# Glutaredoxin and an antibody Fv: problems in binder design

The target is glutaredoxin from Gammaproteobacteria. Structures and outcomes here all come from a structure prediction model's view of the interface, and no experiment has confirmed any of them.

Target sequence (its residues carry no prefix below): MPKVIIYSKAHCPYCDMAKEFFTEKNISFEEIRIDLDADKRDEMLRLSNNRRTVPQIFINGQSIGGYDDLIALSKSGKLNELLQ

Starting Fv (H: heavy chain, L: light chain, each numbered sequentially): VH: EVQLVESGGGLVQPGGSLRLSCEASEIDIELFLMNWVRQAPGKGLEWVSIIQSNGKTYYADSVKGRFTISRDNSKNTMYLQMNSLRAEDTAVYYCARHASDGALKFWGQGTLVTVSS VL: QSVLTQPPSVSAAPGQKVTISCSGSSSISDSAGFSWYQQLPGTAPKLLIYDNDERPSGIPDRFSGSKSGTSATLGITGLQTGDEADYYCGTADDSGTVIVFGGGTKLTVL

A model of the two together, with the target as the first chain:
Amino acid sequence: MPKVIIYSKAHCPYCDMAKEFFTEKNISFEEIRIDLDADKRDEMLRLSNNRRTVPQIFINGQSIGGYDDLIALSKSGKLNELLQ
Amino acid sequence: EVQLVESGGGLVQPGGSLRLSCEASEIDIELFLMNWVRQAPGKGLEWVSIIQSNGKTYYADSVKGRFTISRDNSKNTMYLQMNSLRAEDTAVYYCARHASDGALKFWGQGTLVTVSS
Amino acid sequence: QSVLTQPPSVSAAPGQKVTISCSGSSSISDSAGFSWYQQLPGTAPKLLIYDNDERPSGIPDRFSGSKSGTSATLGITGLQTGDEADYYCGTADDSGTVIVFGGGTKLTVL
Repeated sequence: MPKVIIYSKAHCPYCDMAKEFFTEKNISFEEIRIDLDADKRDEMLRLSNNRRTVPQIFINGQSIGGYDDLIALSKSGKLNELLQ
Repeated sequence: EVQLVESGGGLVQPGGSLRLSCEASEIDIELFLMNWVRQAPGKGLEWVSIIQSNGKTYYADSVKGRFTISRDNSKNTMYLQMNSLRAEDTAVYYCARHASDGALKFWGQGTLVTVSS
Repeated sequence: QSVLTQPPSVSAAPGQKVTISCSGSSSISDSAGFSWYQQLPGTAPKLLIYDNDERPSGIPDRFSGSKSGTSATLGITGLQTGDEADYYCGTADDSGTVIVFGGGTKLTVL
């Protein structure tokens, strides 16, 4: 039962690509819009160790980073381990 | 290490056509935003076109209707088909890959296109 | 007219500091991240700064970036003759997809 959280904003193509990535794999995720809630932007900064860009992706509480990091994990085969 | 290698540049007459190729190694181009950027001699950088992982494409106004970006994922190669070429299309054409934050992190060496009678 | 405006040239002596400005029009999203590129003569551009102030691995900390509203600044300290190059700022448009470059700034070191 993976818990996936994606911090995002409007007008963000990589945010859309990250969400599509999980949807195509039939993995549900919670989207947190930092452009709609400043407290969530502060939360993202704290949990990602001051990464200011979206998307920021968390799997079972672990910070994965952004879209580049997600794709790297997928290519290495390590993503399946995190989704357990 | 990641490499992007452009090819297909050359001399062509106005109104002609040319197809540029960008072959990638160490990355899978179907998973990223891939771009063409050009630079006329002695001029600045001009974004030309992008292809997204889902296949959507976008173009600068100066090339819309004349240029088509595409890719062949089995060859890990991106293309730029350039039709109805004009003198102002003369430039070095670079392929480049977006990082997740919108910056262009990886660049090829460029290929020169000269449009001249 | 360019959405991003840079001075055409700047100059300074070796060892000194220089800044290069990049002024965005009101159509630039204030959440957009600015990038900076160095292009040495005869070479492809090289990413110096992304996301306003982050440096890729291998870029020395004498290169710095900042953003204020829709404008960005590249700072270079301890100038070396090898820093003589063209410098471009870049960002995404309102759609987040189209890349916009500044016109470039030629840095002359002497």

## Round 1

Problem. In which direction does the pair H:G102F (CDR-H3) and L:N52Y (CDR-L2) push binding?

Solution. Nowhere, by prediction; the running best stays. H:Gly102 has no steady contact, and H:Phe102 only brushes Pro13. L:Asn52 grazes Arg52, a touch that L:Tyr52 loses. Two larger aromatic side chains probably add little because neither finds a firm partner.

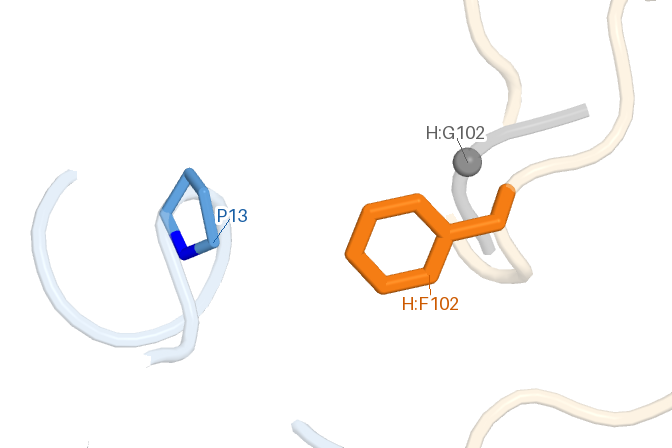
The edit H:G102F beside target Pro13, with the old side chain gray, the new one orange and the target blue. These views use one predicted model apiece and draw its polar contacts as dashes; the text goes by what most predictions agree on, which may be fewer bonds.

## Round 2

Problem. With respect to the target, does the variant with H:A99Y (CDR-H3), L:S95W and L:T97Y (both CDR-L3) bind more tightly than the running best?

Solution. No; predicted binding is essentially unchanged, and the running best stays. L:Tyr97 now packs on Pro13, where L:Thr97 made only slight contact. L:Trp95 touches His11 and Pro13 as lightly as L:Ser95 did, while H:Tyr99 keeps a light touch on Tyr14 but loses the one on Asp68. One new aromatic contact is perhaps too small a gain to show.

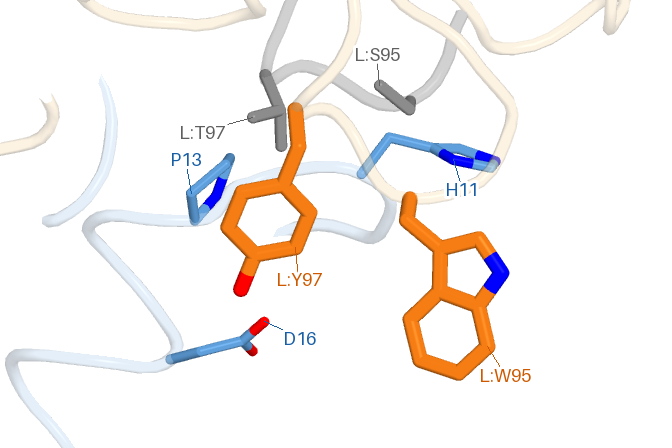
The edits L:S95W and L:T97Y, drawn with target His11, Pro13 and Asp16.

## Round 3

Problem. How do H:L31F (CDR-H1), H:A99V (CDR-H3) and L:D53A (CDR-L2) together alter the way the binder recognises the target?

Solution. Recognition is predicted to be unchanged, so the running best stays. H:Phe31 keeps the backbone hydrogen bond to Tyr67 and the packing on Ile71, and adds Lys75. H:Val99 still brushes Tyr14 but no longer Asp68, and position L:53 has no steady contact either way. Elsewhere, H:Asp101 gains a salt bridge with Lys9. The contacts do not explain why these additions bring no gain.

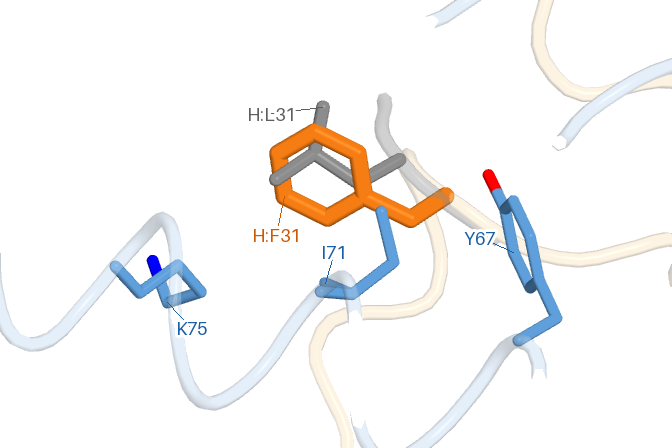
The edit H:L31F, drawn with target Tyr67, Ile71 and Lys75.

## Round 4

Problem. In which direction do H:D28H (CDR-H1), H:G102V (CDR-H3) and L:S95G (CDR-L3) push binding?

Solution. Downward, and by a large margin in the prediction; the running best stays. Beforehand, H:Asp28 lightly touches Lys75, L:Ser95 grazes His11 and Pro13, and H:Gly102 has no steady contact. The variant's placement is too uncertain to read new contacts from. Losing an acid near Lys75 may contribute, but the three edits cannot be separated.

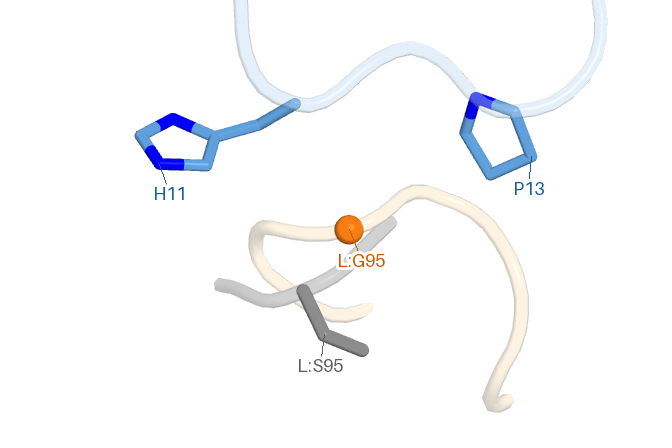
The edit L:S95G near target His11 and Pro13, with the variant laid onto the earlier design's pose.

## Round 5

Problem. Does the variant with H:Q52E (CDR-H2), H:S100H (CDR-H3) and L:D94S (CDR-L3) bind the target more tightly than the running best?

Solution. No; the prediction puts binding level, and the running best stays. H:Ser100 packs on Tyr67 and Asp68, whereas H:His100 packs on Tyr14 and Thr53 and hydrogen-bonds to Thr53. H:Glu52 loses a light touch on Pro13, and L:Ser94 still brushes His11 as L:Asp94 did. The new contacts at H:100 may simply offset the old ones.

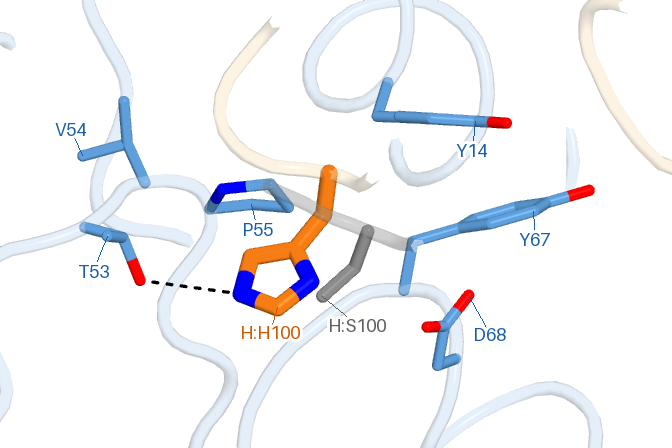
The edit H:S100H, drawn with target Tyr14, Thr53, Val54, Pro55, Tyr67 and Asp68.

## Round 6

Problem. How do H:F32I (CDR-H1), H:A99R (CDR-H3) and L:E54Q (CDR-L2) alter the way the binder recognises the target?

Solution. Recognition is predicted to worsen, and the running best stays. H:Phe32 packs on Ile71, H:Ala99 lightly touches Tyr14 and Asp68, and L:Glu54 brushes Arg52. The variant's pose is too uncertain to show what replaces them. Losing an aromatic ring at H:32 and a negative charge near Arg52 could both hurt, though neither is isolated.

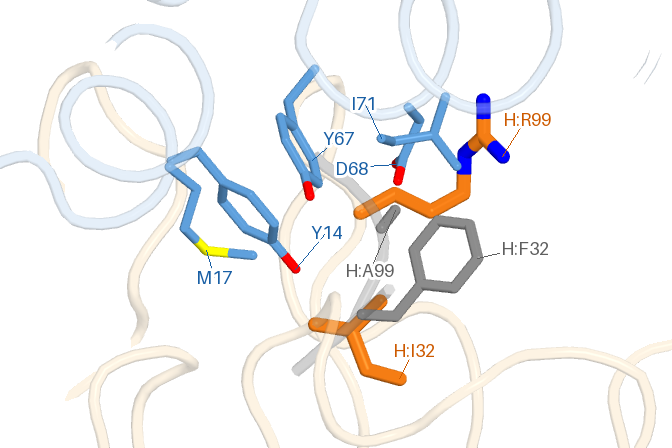
The edits H:F32I and H:A99R, drawn with target Tyr14, Met17, Tyr67, Asp68 and Ile71.

## Round 7

Problem. In which direction do H:R97N (CDR-H3), L:D51W and L:N52D (both CDR-L2) push binding?

Solution. Nowhere, in the model's estimate; the running best stays. H:Arg97 gives up its salt bridge with Asp68, and H:Asn97 has no steady contact. In return, L:Trp51 packs on Arg51 and hydrogen-bonds to Thr53, L:Asp52 forms a salt bridge with Arg52, and H:Ser100 gains a hydrogen bond to Asp68. Polar gains and losses plausibly cancel.

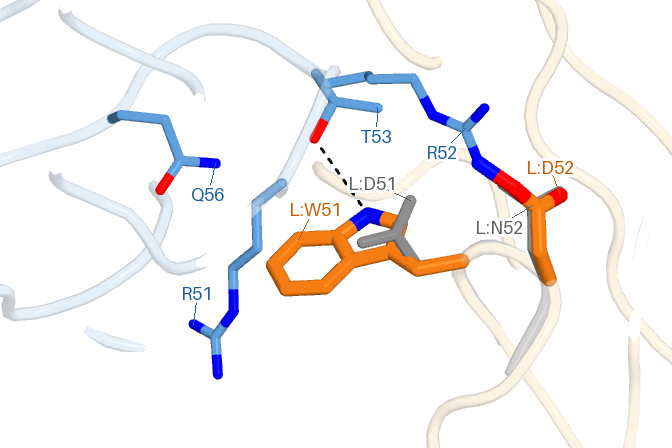
The edits L:D51W and L:N52D near target Arg51, Arg52, Thr53 and Gln56, with the old binder laid onto the new pose.

## Round 8

Problem. Does the variant with H:H98L (CDR-H3) and L:N52A (CDR-L2) bind the target more tightly than the running best?

Solution. Yes, far more tightly by prediction; both edits are carried forward in a new running best. H:His98 packs on Tyr14, while H:Leu98 makes a backbone hydrogen bond to it. L:Ala52 brushes Arg52 just as L:Asn52 did. A greasy side chain may suit the space beside Tyr14 better than a polar one, but the pair was tested only together.

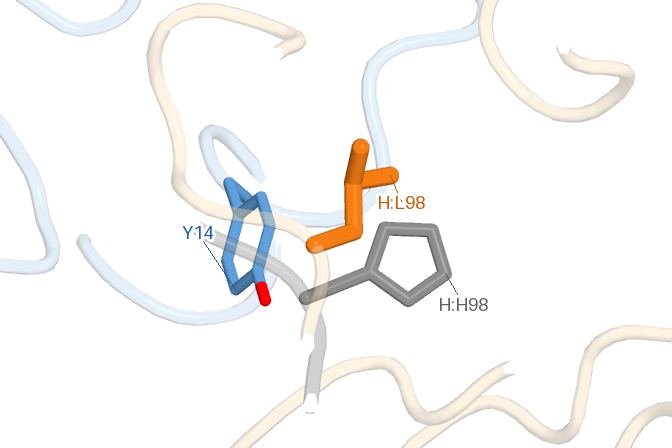
The edit H:H98L, drawn with target Tyr14.

## Round 9

Problem. How do L:S31T (CDR-L1), L:D51F and L:A52F (both CDR-L2) alter the way the binder recognises the target?

Solution. Recognition is predicted to worsen; the running best stays. L:Asp51 now hydrogen-bonds to Arg52 through both backbone and side chain, and L:Phe51 replaces that with packing on Arg52 and Thr53. L:Thr31 gains packing on Lys9, while L:Phe52 loses a faint touch on Arg52. Removing an acid beside a basic residue is a likely cost.

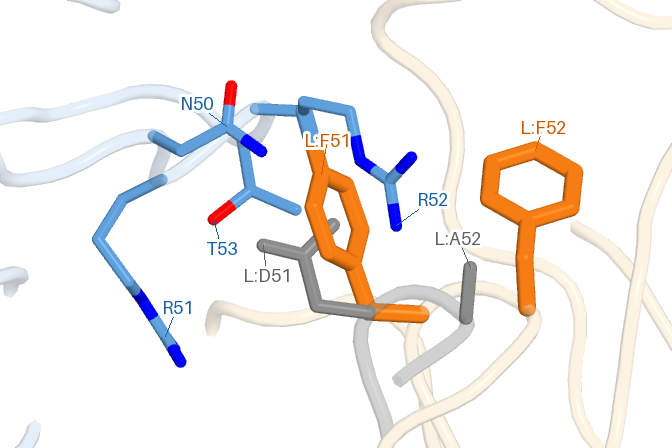
The edits L:D51F and L:A52F, drawn with target Asn50, Arg51, Arg52 and Thr53.

## Round 10

Problem. In which direction do H:L98N and H:S100R, both in CDR-H3, push binding?

Solution. Downward, with a large predicted loss; the running best stays. H:Leu98 has its backbone hydrogen bond to Tyr14. H:Ser100 packs on Tyr14 and Tyr67 and hydrogen-bonds around Tyr67 and Asp68. No reliable placement shows what the new residues do. Arginine is much larger than serine and may not fit, but the polar H:Asn98 could share the blame.

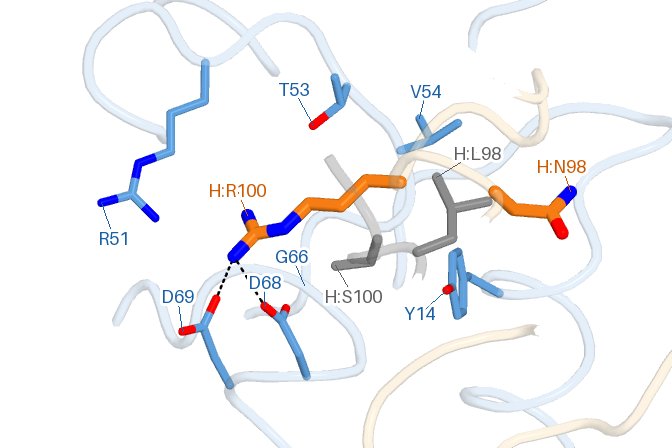
The edits H:S100R and H:L98N, drawn with target Tyr14, Arg51, Thr53, Val54, Gly66, Asp68 and Asp69.

## Round 11

Problem. Does the variant with H:S100T, H:D101G (both CDR-H3) and L:Y50G (framework) bind the target more tightly than the running best?

Solution. No; binding is predicted to be far weaker, and the running best stays. H:Thr100 loses the packing and hydrogen bonds of H:Ser100, keeping only light touches, including on Tyr67 and Asp68. H:Gly101 grazes Thr53 and Val54, L:50 contacts nothing steadily, and H:Phe32 gains packing on Asp68. Even threonine's modest extra bulk may disturb H:100, although three edits arrive together.

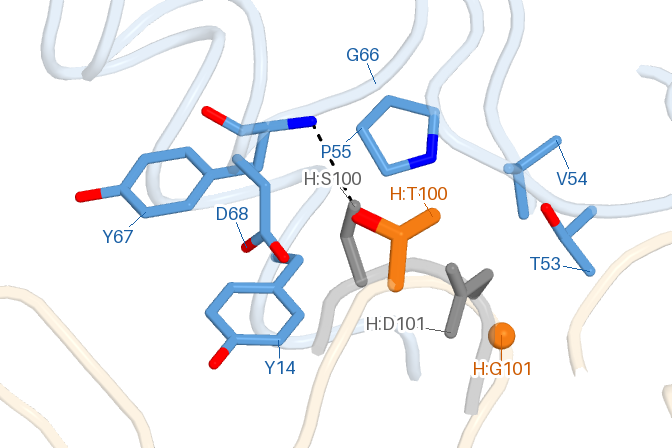
The edits H:S100T and H:D101G, drawn with target Tyr14, Thr53, Val54, Pro55, Gly66, Tyr67 and Asp68.

## Round 12

Problem. How do H:F32A and H:L33Y, both in CDR-H1, alter the way the binder recognises the target?

Solution. Recognition is predicted to worsen greatly; the running best stays. H:Phe32 packs on Tyr14, Tyr67 and Ile71. H:Leu33 packs on Pro13, Tyr14 and Met17 and adds a backbone hydrogen bond to Tyr14. The variant's pose cannot be trusted for new contacts. Alanine is too small to replace phenylalanine's packing, a probable cost, but the effect of H:Tyr33 is not separable.

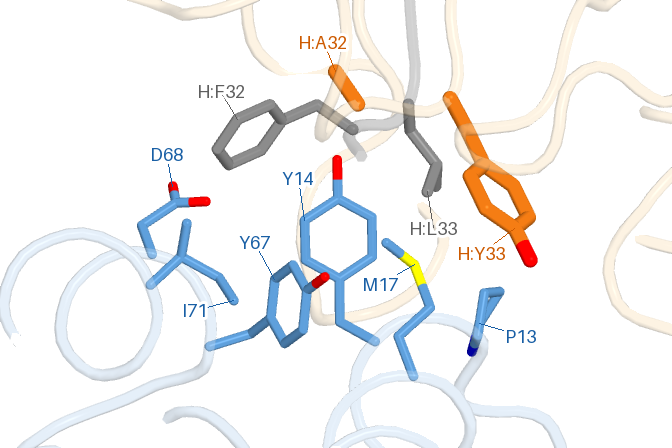
The edits H:L33Y and H:F32A, drawn with target Pro13, Tyr14, Met17, Tyr67, Asp68 and Ile71.

## Round 13

Problem. In which direction do H:L33W (CDR-H1), H:S53I (CDR-H2) and L:D51Q (CDR-L2) push binding?

Solution. Downward, again by a large predicted margin; the running best stays. H:Leu33 packs on Pro13, Tyr14 and Met17, H:Ser53 packs on Met17, and L:Asp51 hydrogen-bonds to Arg52. The new arrangement is too uncertain to describe. Added bulk at H:33 and H:53 may crowd this patch, while glutamine removes a charge near Arg52.

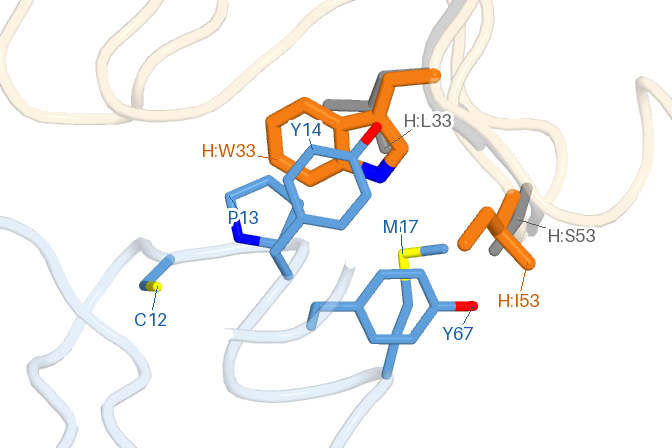
The edits H:L33W and H:S53I near target Cys12, Pro13, Tyr14, Met17 and Tyr67, with the variant laid onto the earlier design's pose.

## Round 14

Problem. Does the variant with H:E30S (CDR-H1), H:D101E (CDR-H3) and L:S31D (CDR-L1) bind the target more tightly than the running best?

Solution. Yes, it is predicted to bind more tightly, and all three edits are carried forward. H:Glu101 packs on Thr53, which H:Asp101 only brushed, though it sits near the like charges of Asp68 and Asp69. Positions H:30 and L:31 have no steady contact before or after. L:Asp51 gains a salt bridge with Arg52. The longer H:101 side chain may help through Thr53, but no edit is isolated.

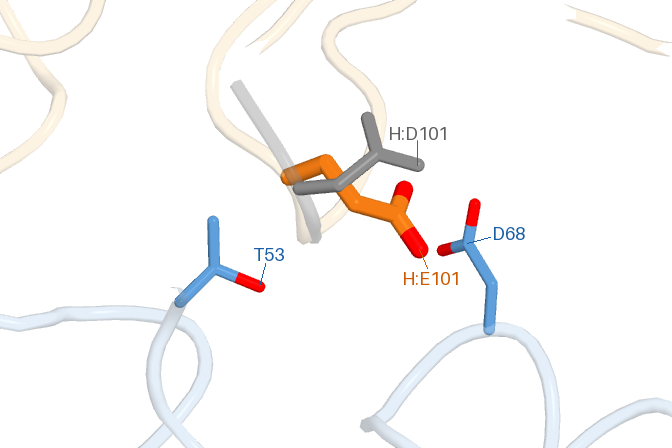
The edit H:D101E, drawn with target Thr53 and Asp68.

## Round 15

Problem. How do L:A52N (CDR-L2) and L:A92G (CDR-L3) alter the way the binder recognises the target?

Solution. Recognition is predicted to be unchanged, and the running best stays. L:Asn52 brushes Arg52 as lightly as L:Ala52 did, and L:92 has no steady contact with either residue. With so little contact at stake, a flat result is unsurprising.

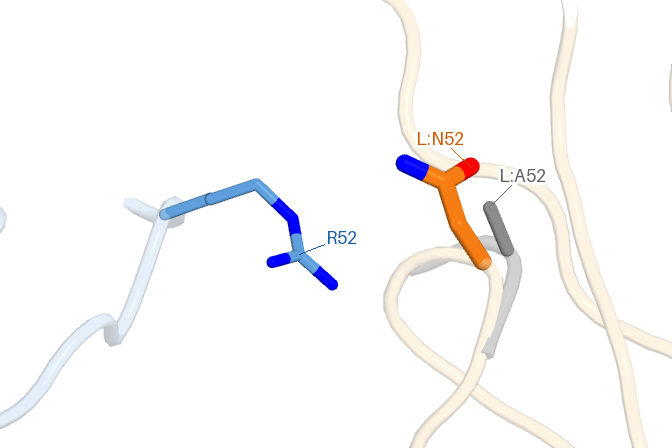
The edit L:A52N, drawn with target Arg52.

## Round 16

Problem. In which direction do H:A99H and H:S100E, both in CDR-H3, push binding?

Solution. Downward, with a large predicted drop; the running best stays. H:Glu100 merely brushes Thr53, losing H:Ser100's packing on Tyr14 and Tyr67 and its hydrogen bonds to Asp68. H:His99 still grazes Tyr14, and H:Phe32 loses Ile71. L:Glu54 gains a salt bridge with Arg52, and H:Glu101 no longer sits by Asp68 and Asp69, yet neither rescues the variant. A negative charge at H:100 is probably unwelcome near Asp68.

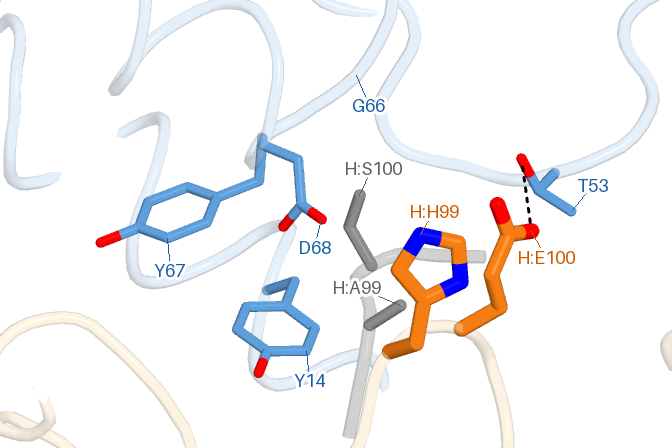
The edits H:S100E and H:A99H, drawn with target Tyr14, Thr53, Gly66, Tyr67 and Asp68.

## Round 17

Problem. Does the variant with L:A52Q (CDR-L2), L:A92G and L:I99Y (both CDR-L3) bind the target more tightly than the running best?

Solution. Yes, tighter binding is predicted, and all three edits are carried forward. Their own contacts hardly change: L:Gln52 brushes Arg52, and L:92 and L:99 touch nothing steadily. Instead, the unedited L:Asp94 gains a salt bridge with Lys9 and packs on Cys12 and Val54. H:Leu98 loses packing on Tyr14, and L:Asp51 loses its bonds to Arg52. The edits may act indirectly, but the contacts do not show how.

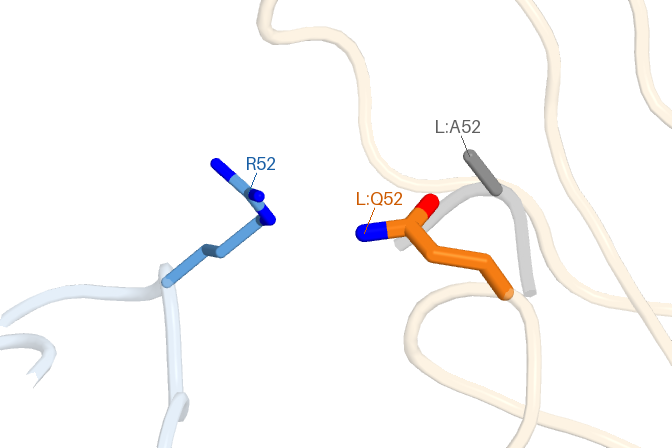
The edit L:A52Q, drawn with target Arg52.

## The final design

The variant from round 17 is the overall best, predicted to bind far better than the start.

Final Fv: VH: EVQLVESGGGLVQPGGSLRLSCEASEIDISLFLMNWVRQAPGKGLEWVSIIQSNGKTYYADSVKGRFTISRDNSKNTMYLQMNSLRAEDTAVYYCARLASEGALKFWGQGTLVTVSS VL: QSVLTQPPSVSAAPGQKVTISCSGSSSISDDAGFSWYQQLPGTAPKLLIYDQDERPSGIPDRFSGSKSGTSATLGITGLQTGDEADYYCGTGDDSGTVYVFGGGTKLTVL

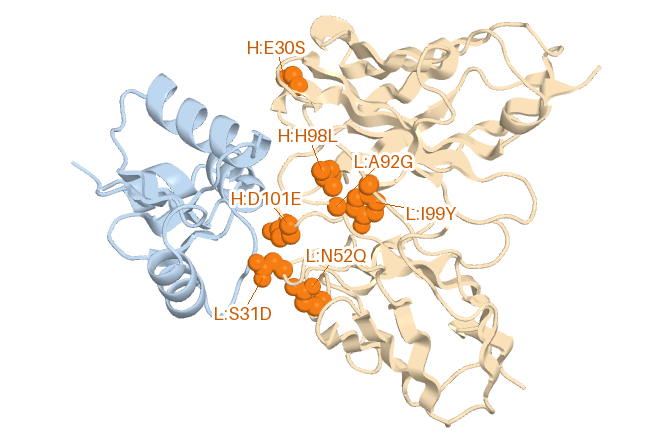
The whole final complex, with the target pale blue, the binder pale orange and the side chains that differ from the start shown as orange spheres.

## What this target wants from a binder

The predictions favor a hydrophobic core from CDR-H1: phenylalanine at H:32 against Tyr14, Tyr67 and Ile71, and leucine at H:33 against Pro13, Tyr14 and Met17. Every replacement tried at either position lost ground, always alongside other edits.

In CDR-H3, they favor leucine at H:98 and small, polar serine at H:100, beside Tyr14, Tyr67 and Asp68. Arginine, threonine and glutamate at H:100 all came with large losses. Histidine was neutral, but only in the starting background.

Around the target's basic residues, acids are the natural match. In the final model, L:Asp31 pairs with Arg41, L:Asp51, L:Asp53 and L:Glu54 with Arg51, and L:Asp94 with Lys9. H:Arg97 does the reverse with Asp68. These charges are helpful rather than proven essential, since early groups of edits removing L:Asp51, L:Asp53, L:Asp94 or H:Arg97 left the prediction level.

What to avoid, with the doubt that grouped edits leave, is shrinking H:Phe32, putting larger aromatics at H:33, or adding bulk or negative charge at H:100. L:52 tolerates many residues, so it is a poor place to expect large gains.